Reshaping an antibody against a response regulatory domain

The starting design was an antibody Fv that had no dependable position on its target, a response regulatory domain-containing protein from the Patescibacteria group. All structures and binding effects here came from calculation, not experiment.

Target: MKVLIIEDDLFFQKFYSTKLTEVGFTADVASDGEQGIAKAREFMPDLIILDIIMPKRDGFGFLEDVAQDEGLKKIPILVFSTLGQEQDVQKALSLGAVGYVNKTFFDFDKLKERIEEAIKAKRP

Starting antibody: VH: QVQLVQSGAEVKKPGASVKVSCKASGYTFTDFFMHWVRQAPGQGLEWMGRITPLRGDAKYAPRLQDRVTMTRDTSTSTVYMELSSLRSEDTAVYYCARLGVIEKDYWGQGTTVTVSS VL: DVVMTQSPLSLPVTLGQPASISCKSSQSLDLLFFFGYLNWFQQRPGQSPRRLIYWTSNLVSGVPDRFSGSGSGTDFTLKISRVEAEDVGVYYCMQDTPFLTTFGQGTRLEIK

Structure prediction before any mutation:
Amino acid sequence: MKVLIIEDDLFFQKFYSTKLTEVGFTADVASDGEQGIAKAREFMPDLIILDIIMPKRDGFGFLEDVAQDEGLKKIPILVFSTLGQEQDVQKALSLGAVGYVNKTFFDFDKLKERIEEAIKAKRP
Amino acid sequence: QVQLVQSGAEVKKPGASVKVSCKASGYTFTDFFMHWVRQAPGQGLEWMGRITPLRGDAKYAPRLQDRVTMTRDTSTSTVYMELSSLRSEDTAVYYCARLGVIEKDYWGQGTTVTVSS
Amino acid sequence: DVVMTQSPLSLPVTLGQPASISCKSSQSLDLLFFFGYLNWFQQRPGQSPRRLIYWTSNLVSGVPDRFSGSGSGTDFTLKISRVEAEDVGVYYCMQDTPFLTTFGQGTRLEIK
């Protein structure tokens, strides 16, 4: 299965890519929401890991763009962010994210299970 | 100040339909799910479904999915719940609710629907 | 579908004494952390439900600290360290996902 990571921090890009590869996923990265759309079209991932706070086009902008794209809107999106107020969490979910995860509390040893759960949850 | 104001009480005969409205104010309507929950007299809470106001898509409780429809009007910030083929066991108070993921919940005042012959 | 089963369904408690309510899910909730964490709601007589606990153990702002939540997997507990008269009502556990929300049957707490 293929996972696209949309994250501007190079350490987290490599960290997620390494963890995903260790458990058998094919991973690609994008550094902002604009590059994220281009990469999503090219790579056609089975799941997207999305940060909200990014330069140029942020995670909300990415979610809005995906919602308007018939080819991309079925791809499950997990938001990974350091903090979110209730409005931010609800906005991400209402724009089509299937989950909102605080990076600080996430157990990366369970990463594979969480990805598979998110893909199953989005399936029609 | 977040408010959810529901339409008034309804009395219906078995086999009819009911449509309850819920007008939202005090927040960005399209940013939050809206849930519908009902409570029959002396019974517990039953989740009926939720709608995504931005996109208009809904998910329904499996027990009700054949009879319930949820819609919204973004120009009036209003959600609607319609329940068809009414039965006496559908007699309940029907709530719209903006249920939080972290902490804040807002409930409508409730709409009593009575199904009697 | 996730079924939430509460026990007891009726809980008479002496004022000032502790109370404990159990909630069991038909599926492990450890994998639902995205959104479907275990929540506890209180419904006082004649009032709309209010959330007491989110994410299994986090106390909602403004809820007294005599309330606490714990648990993991399929087994969850709400505790009240010392029951007060205002605690009379029905308590519900709830799991939530982007696709399905399920309430427990409710536990009626009464002062005996």

Numbering runs sequentially along each chain, and residues labelled heavy or light belong to the antibody. Each mutant was built on and compared with the incumbent, the best design so far.

The first mutant carried light Phe35Trp in CDR-L1, where the phenylalanine had no assignable partner. It was predicted to bind about as before. The larger ring left the antibody's placement unresolved, and the starting design stayed.

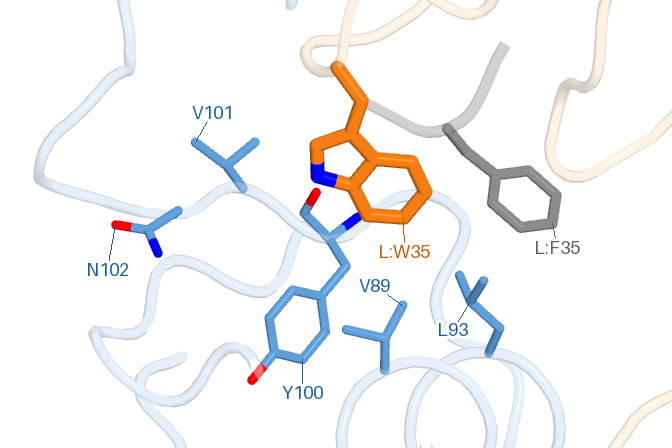
Light Phe35Trp near target Tyr100 and Val101, with the old binder overlaid on the new pose (old side chain gray, new orange, target blue). In every panel, a dashed line is a polar contact in that particular model; only those that persist from model to model count as bonds in the text.

Next came heavy Gly100Arg/light Phe99Leu, in CDR-H3 and CDR-L3, again with no known contacts. This mutant was expected to bind less avidly than the incumbent and was dropped. Its placement was also uncertain, leaving no structural explanation.

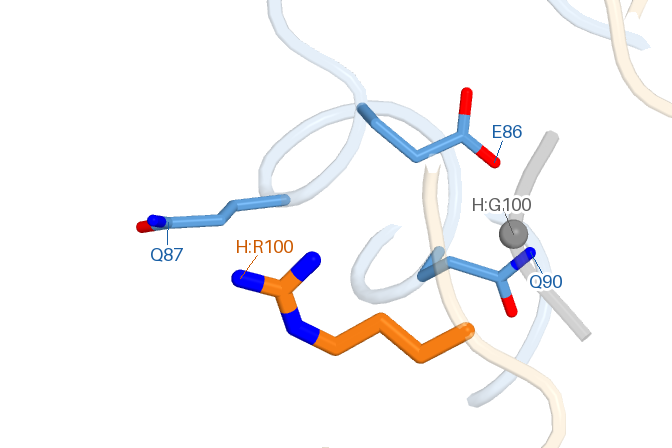
Heavy Gly100Arg beside target Glu86, Gln87 and Gln90.

Heavy Val101Ile/light Phe35Trp paired the tryptophan with a replacement in CDR-H3, whose partners were equally unknown. The computed consequence was a gain, and this became the incumbent. The antibody now had a defined position: heavy Ile101 hydrogen-bonded through its backbone to target Glu86 and rested against Val89 and Gln90 in the same helix, while light Trp35 only grazed target Tyr100. Since tryptophan alone had done little, the isoleucine probably made the difference, its extra carbon perhaps fitting the helix more snugly.

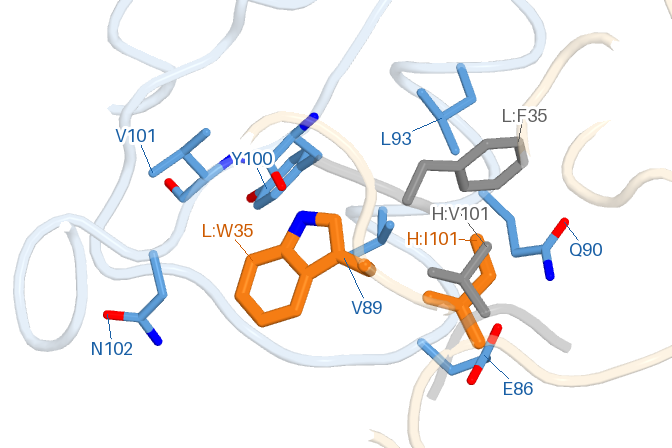
Heavy Val101Ile/light Phe35Trp with target Glu86, Val89, Gln90 and Tyr100.

Heavy Phe32Leu/light Phe99Val exchanged two rings, one in CDR-H1 lying across target Glu86, Gln87 and Gln90, the other against target Ala121. Predicted affinity fell sharply, and the incumbent stood. The antibody could no longer be placed reliably. Smaller side chains may have covered too little surface, though neither replacement could be blamed alone.

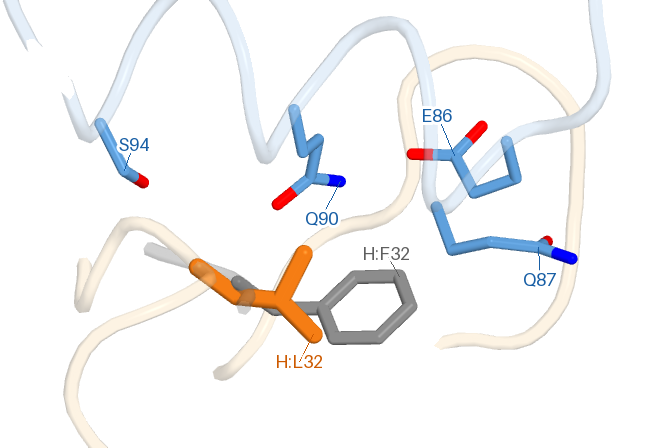
Heavy Phe32Leu with target Glu86, Gln87 and Gln90.

In heavy Lys104His/light Phe99Tyr, the CDR-H3 lysine had no lasting partner, and the phenylalanine touched target Ala121. The change seemed to do little for modelled binding and was not kept. The histidine was similarly unengaged, while the tyrosine met target Ala121 and Lys122 and hydrogen-bonded to that alanine's backbone. An added bond, apparently, need not bring an advantage.

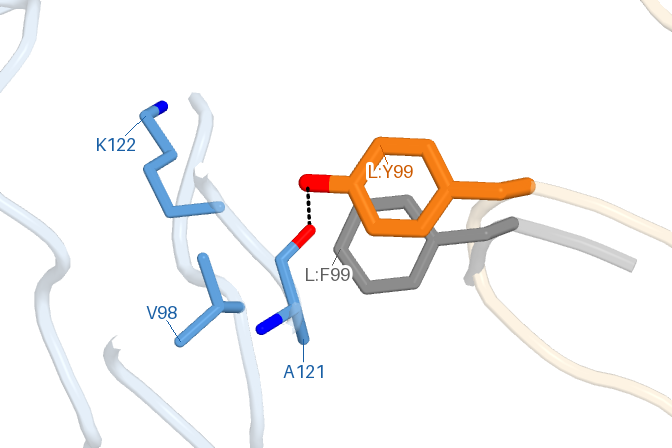
Light Phe99Tyr near target Val98, Ala121 and Lys122.

Heavy Phe33Tyr added a hydroxyl to a CDR-H1 residue that lay against target Leu93 and Ser94, its backbone bonded to target Gln90. The mutant was predicted to bind far less readily and was discarded. No trustworthy arrangement remained. The ring's surroundings may have offered neither room nor a partner for a polar tip.

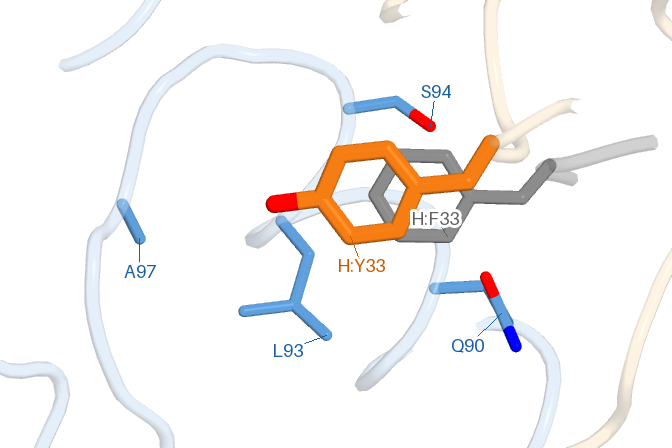
Heavy Phe33Tyr with target Gln90, Leu93 and Ser94.

Then came heavy Asp31Thr/heavy Gly100Arg. The CDR-H1 aspartate touched target Gln87 and Lys91, hydrogen-bonding to the first and, backbone to backbone, to the second; the glycine brushed target Glu86 and Gln90. This mutant was expected to bind much less avidly, so the incumbent remained. The complex became ill defined. Threonine may have disturbed the polar contacts, or arginine, also present in an earlier setback, may have crowded the loop.

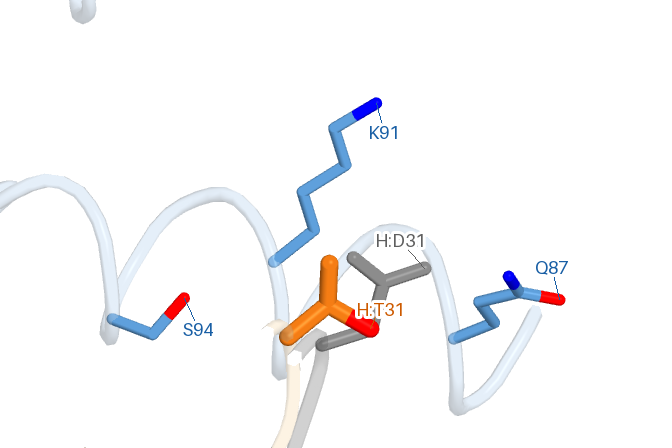
Heavy Asp31Thr, overlaid on the earlier pose, with target Gln87, Lys91 and Ser94.

Heavy Ile102Lys altered a CDR-H3 residue that nestled against target Gly84, Gln85 and Glu86, with a backbone bond to that glutamate. The result was a large loss in computed binding, and isoleucine stayed. The antibody again lacked a clear position. Despite the nearby acid, a flexible, positive side chain was apparently a poor substitute for branched, nonpolar packing.

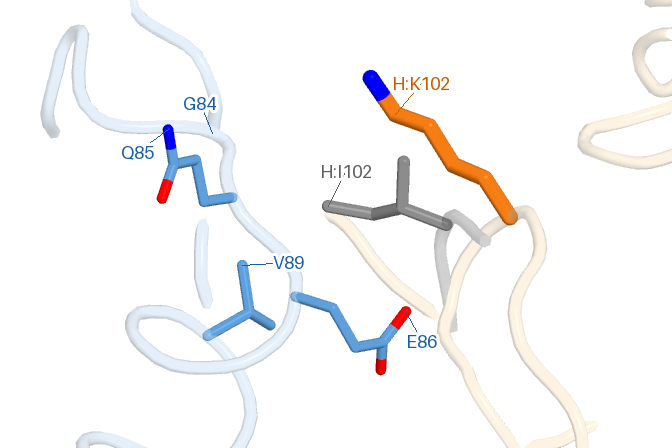
Heavy Ile102Lys, overlaid on the earlier pose, with target Gly84, Gln85 and Glu86.

Heavy Leu54Ile changed a CDR-H2 residue that leaned on target Leu95. Predicted affinity improved, and the replacement was carried forward. The isoleucine lay against target Ser94 instead. The two side chains are isomers, so shape was the likely reason, with branching nearer the backbone suiting this end of the helix.

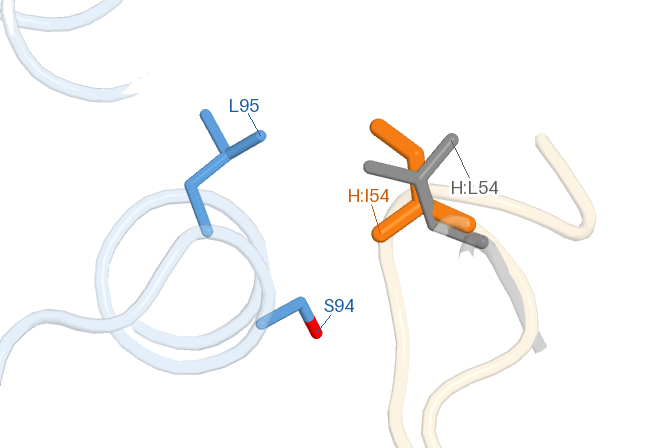
Heavy Leu54Ile beside target Ser94 and Leu95.

In heavy Glu103Ser/light Pro98Arg, the CDR-H3 glutamate had a backbone bond to target Glu86, and the CDR-L3 proline touched target Val98. The pair seemed to help modelled binding and gave a new incumbent. Serine kept the backbone bond and added packing and a side-chain hydrogen bond to target Glu86. Arginine still touched target Val98 and also bonded to its backbone. Elsewhere, light Phe34 gained contact with target Tyr100, while heavy Asp31 lost its packing against target Gln87. The new bonds, or relief of repulsion between two glutamates, might explain the gain, but the replacements were not separated.

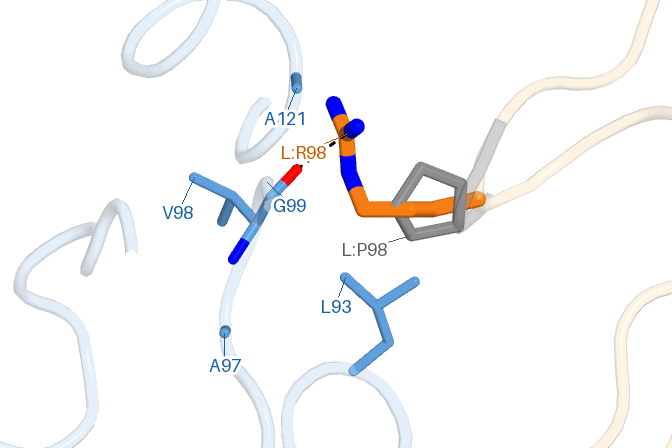
Light Pro98Arg with target Leu93, Ala97 and Val98.

Heavy Phe33Thr/light Phe33His replaced the ring against target Leu93 and Ser94, along with a CDR-L1 ring that skimmed target Arg114 and Glu117. The mutant was predicted to bind far less readily and was set aside. It had no convincing position. Suspicion fell on the better-engaged heavy position, where tyrosine had also fared badly, though the histidine may have contributed.

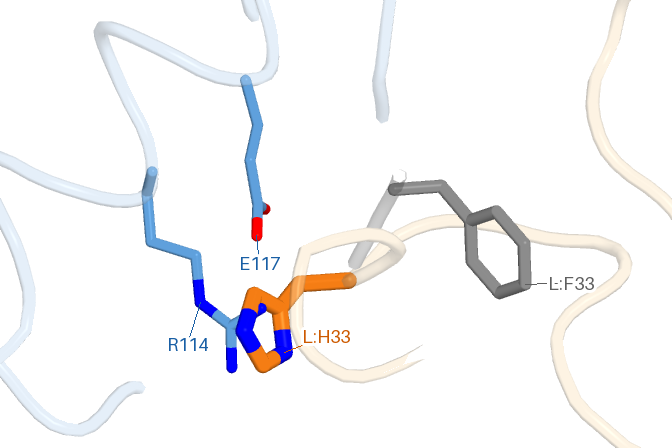
Light Phe33His, overlaid on the earlier pose, with target Arg114 and Glu117.

Heavy Ser103Asp/light Arg98Gln revisited the residues bonded to target Glu86 and Val98. It was expected to bind about as avidly as the incumbent, which stayed. Aspartate retained the backbone bond and packing at target Glu86, glutamine merely grazed target Lys122, and light Phe34 lost contact with target Val101. Both side-chain hydrogen bonds were gone and an acid was back, so neither those bonds nor charge relief seemed sufficient to explain the earlier gain.

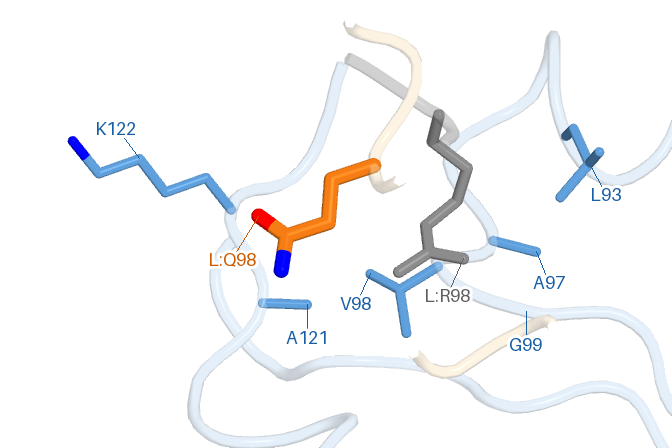
Light Arg98Gln near target Val98, Ala121 and Lys122.

Heavy Ser103Met/light Phe99Trp enlarged the residues touching target Glu86 and Ala121. Computed binding suffered a large loss, and neither was kept. Methionine preserved the backbone bond and packing at target Glu86 without the side-chain bond, while tryptophan shifted to target Val98. These contacts hardly explained so steep a drop; excess bulk at either site was one possibility.

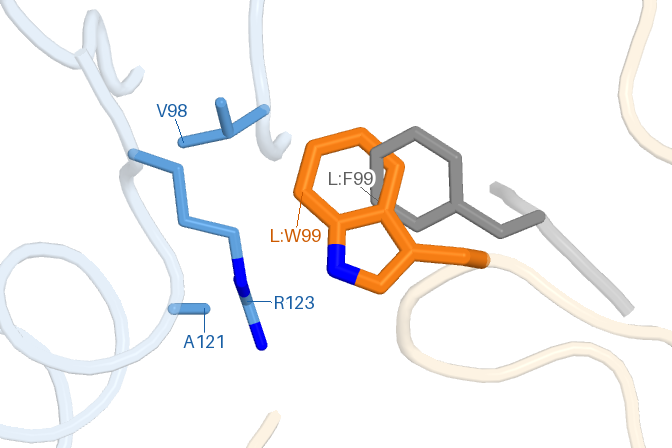
Light Phe99Trp with target Val98, Ala121 and Arg123.

Heavy Ser103Asp/light Trp35Phe replaced the serine bonded to target Glu86 and a tryptophan that by then had no persistent contact. Predicted affinity was essentially unchanged, and the incumbent held. Aspartate again kept the backbone bond and packing, light Phe35 brushed target Val98 and Gly99, and light Phe99 gained contact with target Leu93. The tryptophan thus appeared dispensable, and shortness may have mattered more than charge at heavy 103.

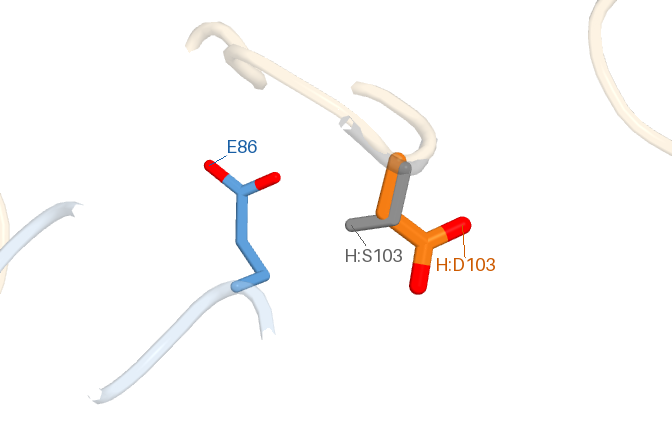
Heavy Ser103Asp beside target Glu86.

The best design overall therefore carried heavy Leu54Ile/Val101Ile/Glu103Ser and light Phe35Trp/Pro98Arg. It was predicted to bind far better than the start, with moderate confidence in its interface.

Final antibody: VH: QVQLVQSGAEVKKPGASVKVSCKASGYTFTDFFMHWVRQAPGQGLEWMGRITPIRGDAKYAPRLQDRVTMTRDTSTSTVYMELSSLRSEDTAVYYCARLGIISKDYWGQGTTVTVSS VL: DVVMTQSPLSLPVTLGQPASISCKSSQSLDLLFFWGYLNWFQQRPGQSPRRLIYWTSNLVSGVPDRFSGSGSGTDFTLKISRVEAEDVGVYYCMQDTRFLTTFGQGTRLEIK

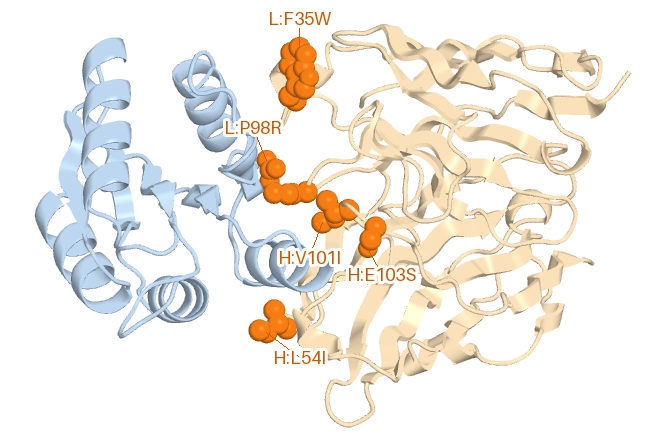
The whole final complex, target pale blue and antibody pale orange, with side chains that differ from the start as orange spheres.

What did this target want? The predictions favored a heavy chain fitted along the target helix from Glu86 to Ser94, held by backbone hydrogen bonds and closely matched packing. That meant phenylalanines at heavy 32 and especially 33, isoleucines at heavy 54, 101 and 102, and a short serine or aspartate at heavy 103. Heavy Asp31 and Gly100 seemed worth keeping, though neither was tested alone. The light chain contributed Phe34 against target Tyr100 and Val101, and appeared more forgiving, accepting phenylalanine or tryptophan at light 35, arginine or glutamine at light 98, and phenylalanine or tyrosine at light 99.

The clearest things to avoid were a hydroxyl on the heavy 33 ring and lysine at heavy 102. On the weaker evidence of paired replacements, the predictions also disfavored bulk at heavy 100 or 103, a smaller residue at heavy 32, and either aliphatic residues or tryptophan at light 99.